# Reading a Mixed Greasy and Charged Surface: An Antibody Against an ArsR-Family Regulator

The target is an ArsR family transcriptional regulator from Thermoprotei, and the sequence may be one domain of it. The site poses a chemical problem. Oily side chains (Ile7, Ile8, Leu44, Tyr46, Phe65) sit among positive ones (Lys4, Lys12, Arg42, Lys43, Lys66), with a few acids (Asp2, Glu63, Asp68) at the edges. A binder has to cover the oily patches without leaving charges badly matched.

The binder is an antibody Fv, a heavy and a light variable domain, numbered sequentially along each chain. Everything here, structures and outcomes alike, is computed by a model that scores interfaces; nothing is measured in a laboratory.

Target sequence: MDLKEVIIWLSKHDAKFINARRLAQQFNITTHLAGKILRELRKLGYVSVYRKRRGRFTIYKVERFKTD

Starting design: VH: QVQLQESGPGLVKPSETLSLTCTVSGGSISSPGVFWGWIRQPPGKGLEWIGSILYSGNTFYNPSLKSRVTISVDTSKNQFSLKMNSMTAADTAVYYCARLQRIINVEEEKISLVLGPYWGQGTLVTVSS VL: QSALTQPPSVSGAPGQRVAISCTGSSANFGAGNAVHWYQQLPRTAPKLLIYGSNRRPSGVPDRFSGSQSGTSASLVITGLQPEDEADYFCQSSDWSKGYVVFGTGTKVTVL

Predicted complex (target, then binder):
Amino acid sequence: MDLKEVIIWLSKHDAKFINARRLAQQFNITTHLAGKILRELRKLGYVSVYRKRRGRFTIYKVERFKTD
Amino acid sequence: QVQLQESGPGLVKPSETLSLTCTVSGGSISSPGVFWGWIRQPPGKGLEWIGSILYSGNTFYNPSLKSRVTISVDTSKNQFSLKMNSMTAADTAVYYCARLQRIINVEEEKISLVLGPYWGQGTLVTVSS
Amino acid sequence: QSALTQPPSVSGAPGQRVAISCTGSSANFGAGNAVHWYQQLPRTAPKLLIYGSNRRPSGVPDRFSGSQSGTSASLVITGLQPEDEADYFCQSSDWSKGYVVFGTGTKVTVL
């Protein structure tokens, strides 16, 4: 499972929000690895922080891109 | 309609720092999903991407230039800027600012950055004594 | 970051077909990067001509077309017109690092 696979999946399913738990379930990976993936996607501008709550997974907003 | 305009000095002495600003009008620099970029072109030569910035402040630099380039954004002024240290004659070029947009083709699984349609007019920077 | 390779020049008579190649490495075209093409007239900023390897923006004539396969891409101009005399650049990006790479440029001459 690589970063591109996640980006394509988010775009294909028109996801608006995502967190580490949902990503981990979708790709059958640990929530730790899913969290690392989301932080990298944030650095690259594919997602942005939408909501942080103490004791809960950060909710990321999936950024809109032109699709082809 | 979005417009981009470069401003800054047209003449820089060797070893000094170039400082350019791009002003965005007709739209917000705080636009999710777009990048704000600097590109240069030496006279009669090709295009070279210098770097890009997201409105969040995350930067992306051409590895061959990274050691002497800083790109910044000022969302309150709707501007982004380029600083390039240690200028030499080889840095003489037309400098463009541009908006970059990410495109995702789900079926072909292709992801890319495209420049435009919004470019500045370009500003010639000459490095000379 | 190596530039994408293009022929320095191509030429054709009015009405003819010309093709411009754009070749990169697996680092440039690997990981599913698309290729874009720009037309640049003298003393002007580049204008987007083809994006997503084969798509035309509104206002670009259908005599311009693009294709991509492996580490190579091609821009084709059919029905060559005098106003097509310009420099043409291909461009790719590295989606995983956010880098942008241009081709070396091709001058098209209309004979």

In the starting model, the long CDR-H3 loop of the heavy chain makes most of the contacts, and the light chain reaches Leu3, Lys4, Ile7, Tyr46 and Asp68. This is the first current lead. Each design below changes the current lead of its moment.

## Heavy-chain Arg102His

Problem: Heavy-chain Arg102, in CDR-H3, hydrogen-bonds through its side chain to the backbone of target Leu44 and to Tyr46, and lies against Tyr46 and Phe65. Its backbone also pairs with that of Lys66. Does Arg102His disrupt the binder's predicted association with the target?

Solution: No, association is predicted to improve, and His102 joins the current lead. It keeps both side-chain hydrogen bonds and the packing, though the backbone pairing with Lys66 goes. Histidine usually carries less positive charge than arginine, which may suit a surface this rich in lysine and arginine.

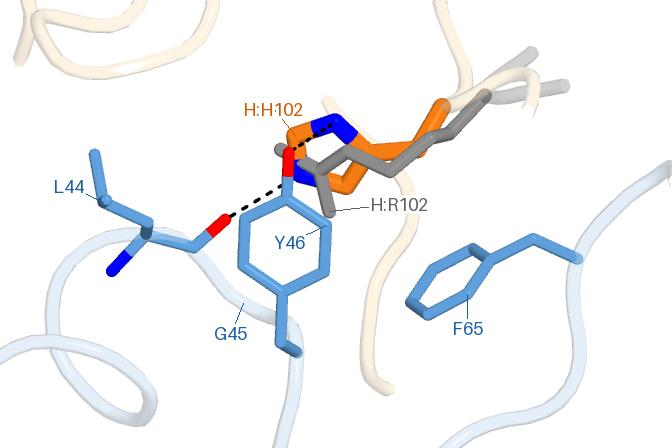
Close-up of heavy-chain Arg102His near target residues Leu44, Gly45, Tyr46 and Phe65, with the old side chain in gray, the new one in orange and the target in blue. Throughout, dashed lines are the polar contacts of just the one model drawn; the text follows the consensus of the predictions, so the two can differ.

## Heavy-chain Ile104Val + light-chain Trp95Tyr

Problem: Heavy-chain Ile104, in CDR-H3, packs against target Ile7 and Tyr46 and pairs by backbone with Lys66 and Asp68. Light-chain Trp95, in CDR-L3, covers Leu3, Lys4 and Ile7. What is the verdict on shrinking both?

Solution: Neutral, by prediction, so the current lead stays as it is. Val104 now touches Ser11 and loses the backbone pairings, while Tyr95 rests on Lys4 and gains a backbone hydrogen bond to Tyr46. The losses and gains may roughly cancel.

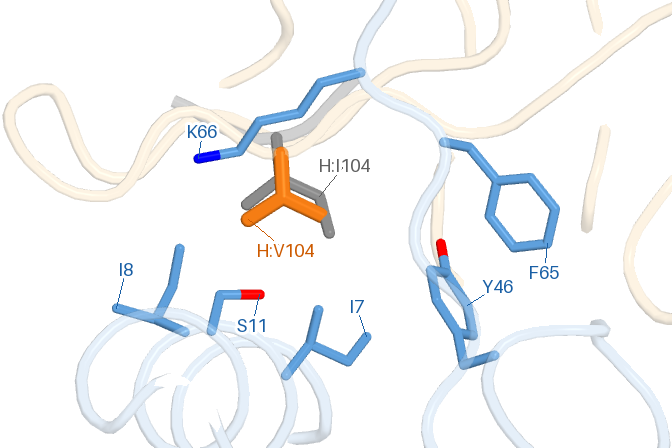
Close-up of heavy-chain Ile104Val near target residues Ile7, Ile8, Ser11, Tyr46, Phe65 and Lys66.

## Light-chain Trp95Tyr

Problem: This design takes the light-chain substitution alone. Trp95 still covers target Leu3, Lys4 and Ile7. Relative to the current lead, would Trp95Tyr be expected to raise or lower binding?

Solution: Neither; predicted binding is about unchanged, and Trp95 stays in the lead. Tyr95 gives up Ile7 but keeps Leu3 and Lys4, hydrogen-bonds to Asp2 and has a backbone hydrogen bond to Tyr46. Tyrosine is aromatic like tryptophan but carries a hydroxyl, so polar contacts may make up for the lost oily surface.

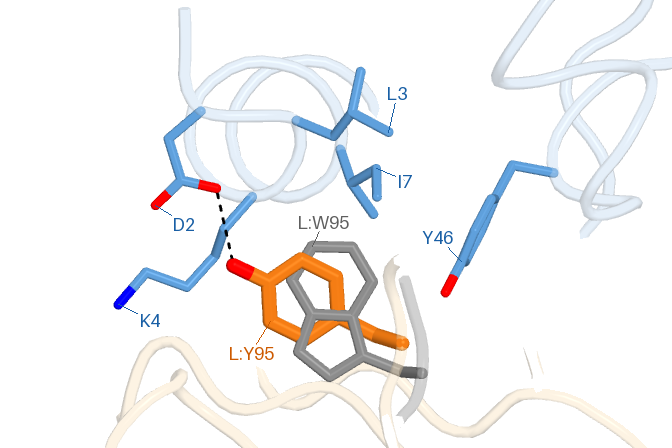
Close-up of light-chain Trp95Tyr near target residues Asp2, Leu3, Lys4, Ile7 and Tyr46.

## Heavy-chain Ile104Val

Problem: Now the heavy-chain substitution stands alone. Ile104 packs on target Ile7 and Tyr46, with backbone pairings to Lys66 and Asp68. Say whether Ile104Val raises predicted binding.

Solution: It doesn't; predicted binding is flat, and Ile104 stays. Val104 keeps the backbone pairings and leans on Phe65 instead. Valine is only slightly smaller and just as oily, which probably explains the small effect.

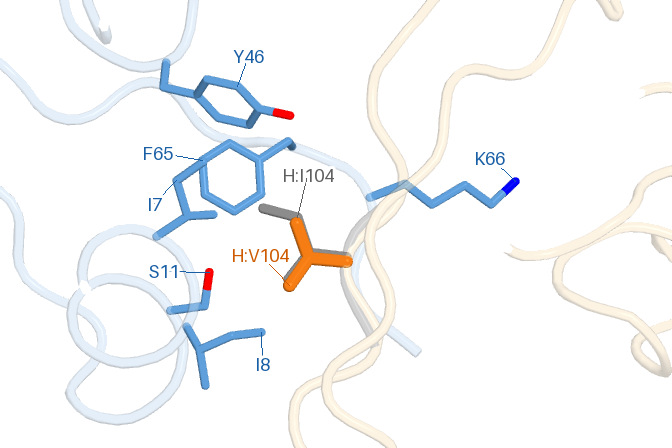
Close-up of heavy-chain Ile104Val near target residues Ile7, Ile8, Ser11, Tyr46, Phe65 and Lys66.

## Heavy-chain Ile104Leu + light-chain Arg55Glu

Problem: Ile104 makes the contacts just described. Light-chain Arg55, in CDR-L2, hydrogen-bonds through its side chain to the backbone of target Asp68 and packs against that residue. Tell me if Ile104Leu + Arg55Glu compromises binding.

Solution: Yes, binding is predicted to weaken, and neither substitution is kept. Leu104 reaches Ile7 and Ile8 but loses its backbone pairings, and Glu55 holds no steady contact. Placing an acid near Asp68 probably invites repulsion, though the design cannot separate that from the leucine's effect.

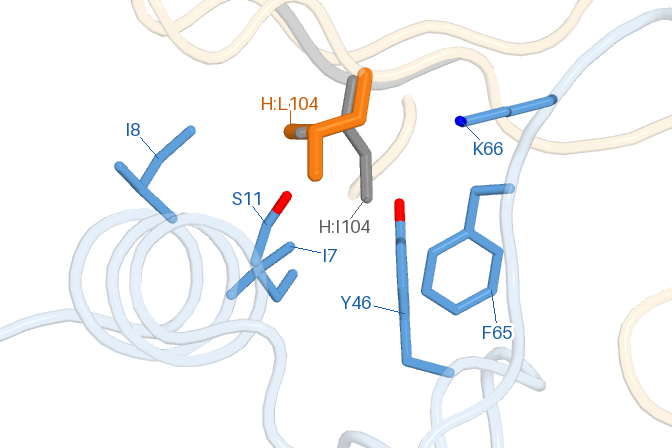
Close-up of heavy-chain Ile104Leu near target residues Ile7, Ile8, Ser11, Tyr46, Phe65 and Lys66.

## Heavy-chain Phe60Gly + heavy-chain Val106Gly + light-chain Gly98Ala

Problem: Heavy-chain Phe60, in CDR-H2, packs on target Leu44. Heavy-chain Val106, in CDR-H3, packs on Ser11 and Lys12. Light-chain Gly98, in CDR-L3, only grazes Leu44. Do these three substitutions disrupt the predicted association?

Solution: Yes, and by a large margin; the current lead is unchanged. Gly60 touches nothing steadily, Gly106 makes only faint contact, and Ala98 loses its slight touch. Removing two oily side chains likely uncovers greasy surface, but the three changes come as a package and the blame cannot be divided.

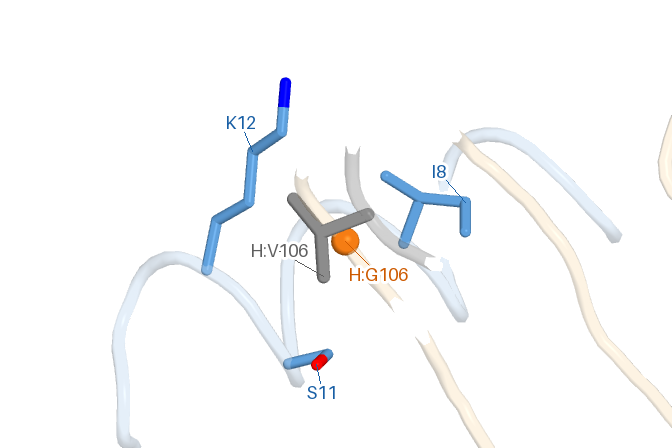
Close-up of heavy-chain Val106Gly near target residues Ile8, Ser11 and Lys12.

## Heavy-chain Ser31Ile + heavy-chain Ile104Val

Problem: Heavy-chain Ser31, in CDR-H1, has no steady contact with the target. Ile104 still packs on target Ile7 and Tyr46 and pairs with Lys66 and Asp68. What is the verdict on this pair?

Solution: Beneficial, by prediction, and both substitutions enter the current lead. Ile31 just grazes Phe65, Val104 settles on Ile7 and Ser11, and neighboring Val34 and Gln101 now pack on Phe65. Since Ile104Val alone looks neutral, the added oily surface of Ile31 may matter, though Ser31Ile is not tested by itself.

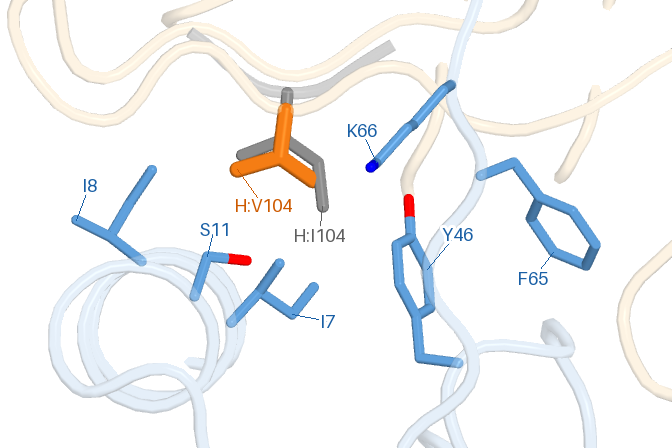
Close-up of heavy-chain Ile104Val near target residues Ile7, Ile8, Ser11, Tyr46, Phe65 and Lys66.

## Heavy-chain Gly33Asn + heavy-chain Phe35Tyr + light-chain Gly98Asn

Problem: Three lightly engaged positions change. In CDR-H1, heavy-chain Gly33 brushes target Gly45 and Phe65, and Phe35 brushes Leu44; light-chain Gly98 also brushes Leu44. Relative to the current lead, is binding expected to rise or fall?

Solution: Neither; it is predicted to stay about level, and none of the three is carried forward. Asn33 and Tyr35 both gain side-chain hydrogen bonds to the backbone of Leu44, but the binder shifts and His102 loses its own. The new polar contacts may simply replace old ones.

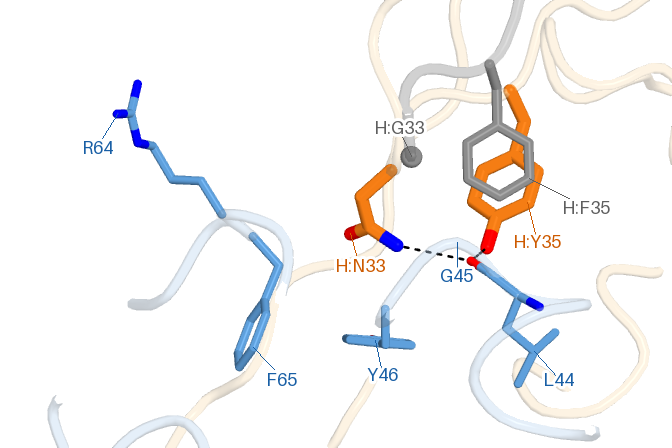
Close-up of heavy-chain Gly33Asn and Phe35Tyr near target residues Leu44, Gly45, Tyr46, Arg64 and Phe65.

## Heavy-chain Leu100Gly + heavy-chain His102Asn

Problem: Both positions lie in CDR-H3. Leu100 has no steady target contact; His102 hydrogen-bonds through its side chain to the backbone of target Leu44 and to Tyr46, and packs on Tyr46. Say whether this pair raises predicted binding.

Solution: It doesn't; it lowers it, so Leu100 and His102 remain. Asn102 reproduces every contact of His102, and Gly100 touches nothing, as before. The contacts at these positions don't explain the drop; only small losses appear elsewhere, at Thr67 and Tyr46.

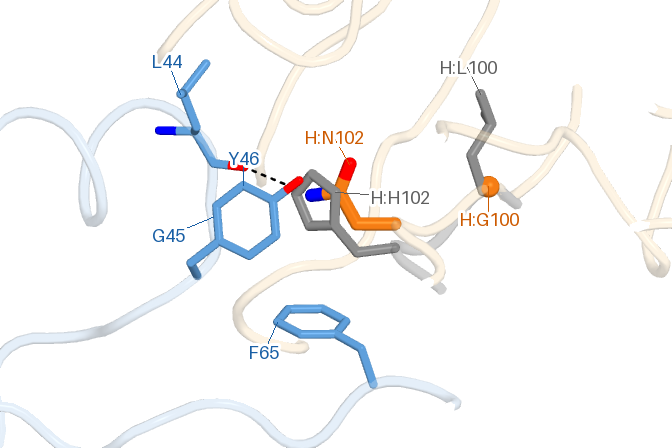
Close-up of heavy-chain His102Asn and Leu100Gly near target residues Leu44, Gly45, Tyr46 and Phe65.

## Heavy-chain Gln101Val + light-chain Tyr51Ser + light-chain Trp95Tyr

Problem: Heavy-chain Gln101, in CDR-H3, packs on target Phe65. Light-chain Tyr51, in the framework, packs on Thr67. Trp95 covers Leu3, Lys4, Ile7 and Tyr46. Tell me if this trio compromises binding.

Solution: It doesn't; predicted binding strengthens, and all three join the current lead. Val101 stays on Phe65, Ser51 barely reaches Thr67, and Tyr95 hydrogen-bonds to Asp2, rests on Lys4 and makes a backbone hydrogen bond to Tyr46. An oily valine is a natural partner for Phe65, but no single substitution can claim the gain.

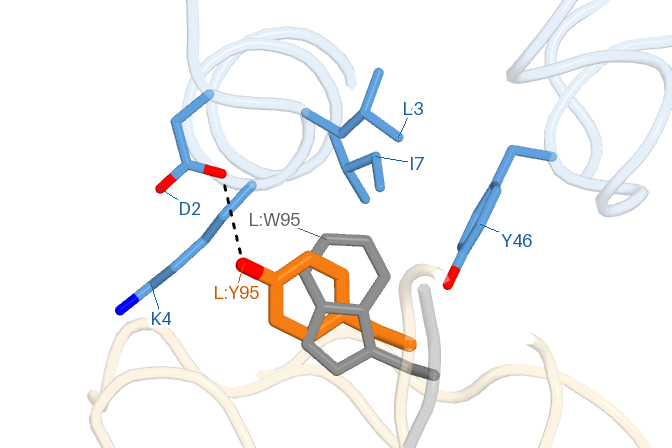
Close-up of light-chain Trp95Tyr near target residues Asp2, Leu3, Lys4, Ile7 and Tyr46.

## Light-chain Tyr95Glu

Problem: Light-chain Tyr95 now holds target Asp2, Lys4 and Tyr46 as just described. Does Tyr95Glu disrupt the predicted association?

Solution: Yes, association is predicted to weaken, and Tyr95 stays. Glu95 hydrogen-bonds to Tyr46 but loses Asp2 and the packing on Lys4. With no other substitution present, the drop belongs to this one: glutamate lacks an aromatic ring, and its negative charge probably sits poorly near Asp2.

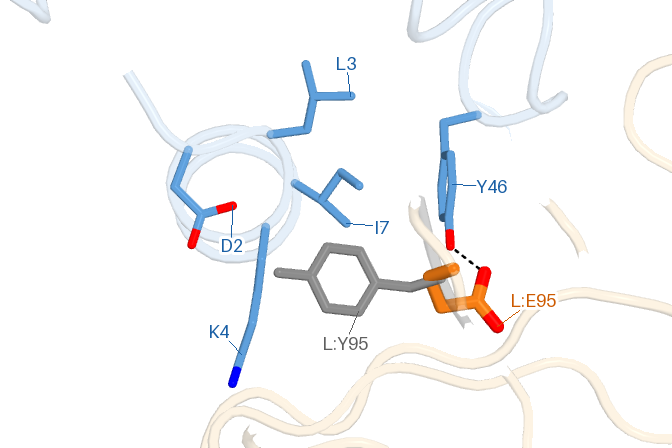
Close-up of light-chain Tyr95Glu near target residues Asp2, Leu3, Lys4, Ile7 and Tyr46.

## Heavy-chain Pro32Tyr + light-chain Ser58Val

Problem: Heavy-chain Pro32, in CDR-H1, packs on target Glu63. Light-chain Ser58, in CDR-L2, only grazes Asp68. What is the verdict on this pair?

Solution: Detrimental, by prediction; the current lead keeps Pro32 and Ser58. Yet Tyr32 gains a side-chain hydrogen bond to the backbone of Arg42 and packs on Gly45, Val47, Ser48 and Glu63, while Val58 loses its faint touch. Contacts to Phe65 and Thr67 vanish elsewhere, but the overall contact picture doesn't clearly explain the result.

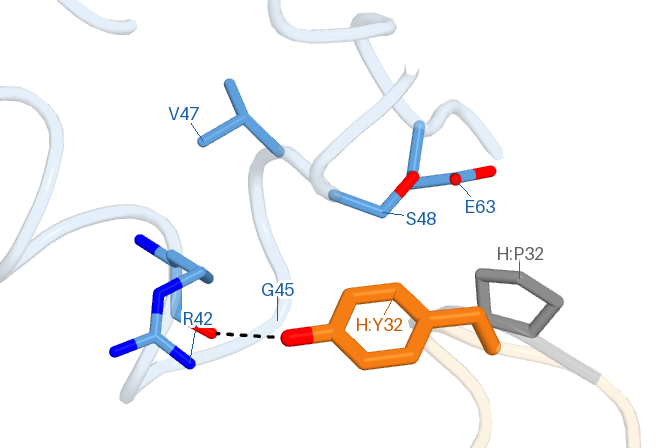
Close-up of heavy-chain Pro32Tyr near target residues Arg42, Gly45, Val47, Ser48 and Glu63.

## Heavy-chain Val104Met + light-chain Ser58Asp

Problem: Val104 now packs on target Ser11, and Ser58 grazes Asp68. Relative to the current lead, would this pair be expected to raise or lower binding?

Solution: Lower it, most likely, so neither is kept. Met104 touches Ile7, Ile8, Ser11 and Phe65 and regains backbone pairings with Lys66 and Asp68, but Val34, Val101 and Ile103 all leave Phe65. Methionine's greater length may disturb that cluster; an acid at 58, near Asp68, may also hurt.

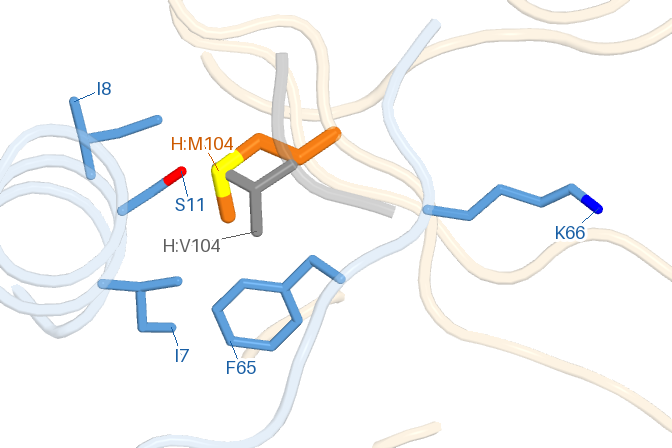
Close-up of heavy-chain Val104Met near target residues Ile7, Ile8, Ser11, Phe65 and Lys66.

## Heavy-chain Val104Lys + light-chain Ser96Gly

Problem: Val104 again starts on target Ser11. Light-chain Ser96, in CDR-L3, brushes Leu3 and Leu44. Say whether Val104Lys + Ser96Gly raises predicted binding.

Solution: It doesn't; it lowers it greatly, and the current lead stands. Lys104 hydrogen-bonds through its side chain to the backbone of Ser11, but the binder shifts and Phe65 again loses Val34, Val101 and Ile103. Another positive charge near Lys12 and Lys66 is a plausible cost, though Ser96Gly may contribute.

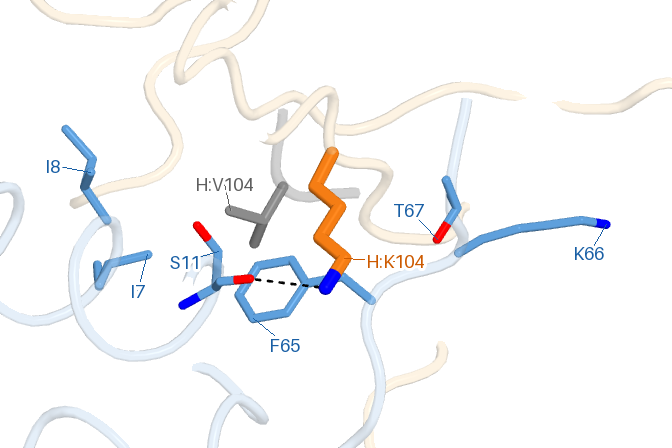
Close-up of heavy-chain Val104Lys near target residues Ile7, Ile8, Ser11, Phe65, Lys66 and Thr67.

## Heavy-chain Val104Thr + light-chain Ser58Tyr

Problem: The same Val104, on target Ser11, becomes threonine, and Ser58, grazing Asp68, becomes tyrosine. Tell me if this pair compromises binding.

Solution: No, binding is predicted to be intact, but no better, so the current lead is retained. Thr104 still packs on Ser11 and Tyr58 still only grazes Asp68. Threonine is close to valine in size, which may be why so little changes.

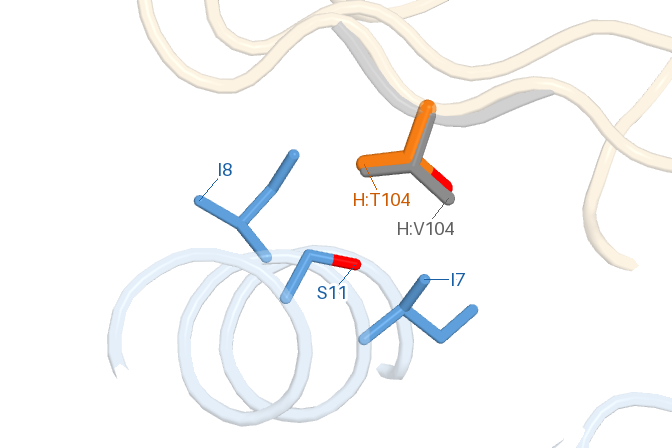
Close-up of heavy-chain Val104Thr near target residues Ile7, Ile8 and Ser11.

## The best design overall

The overall best is the lead set by Gln101Val + Tyr51Ser + Trp95Tyr. It also carries heavy-chain Ser31Ile, Arg102His and Ile104Val, and its predicted binding is far better than the starting design's.

Final design: VH: QVQLQESGPGLVKPSETLSLTCTVSGGSISIPGVFWGWIRQPPGKGLEWIGSILYSGNTFYNPSLKSRVTISVDTSKNQFSLKMNSMTAADTAVYYCARLVHIVNVEEEKISLVLGPYWGQGTLVTVSS VL: QSALTQPPSVSGAPGQRVAISCTGSSANFGAGNAVHWYQQLPRTAPKLLISGSNRRPSGVPDRFSGSQSGTSASLVITGLQPEDEADYFCQSSDYSKGYVVFGTGTKVTVL

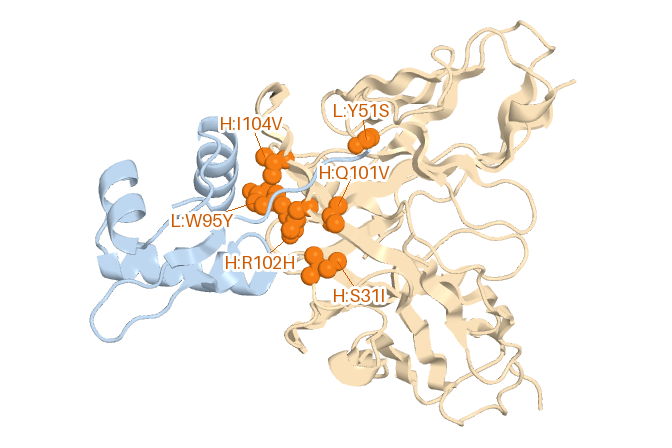
The whole final complex, with the target in pale blue, the binder in pale orange and the side chains that differ from the start as orange spheres.

## What this target wants from a binder

The predictions favor an oily heavy-chain surface with selected polar anchors. Val34, Val101 and Ile103 gather on target Phe65, Phe60 covers Leu44, and Ile111 reaches Ile7, Ile8 and Tyr46. Stripping Phe60 and Val106 to glycine together is predicted to be very costly.

At heavy-chain 104, a compact side chain looks safest: isoleucine and valine are interchangeable when tested alone, and threonine holds level in company. Leucine, methionine and lysine all appear in weaker designs, each alongside another substitution, so their own costs remain uncertain.

At heavy-chain 102, histidine is favored over arginine, keeping the anchors to Leu44 and Tyr46. Asparagine keeps them too, but its design, which also has Leu100Gly, fares worse. At light-chain 95, an aromatic residue is favored: tryptophan and tyrosine score alike when swapped alone, while glutamate is worse.

Finally, the predictions advise caution with acids near Asp2 and Asp68 and with extra positive charge near the lysines. They also warn against counting contacts: Tyr32 and Met104 each gain several, in designs predicted to bind less well.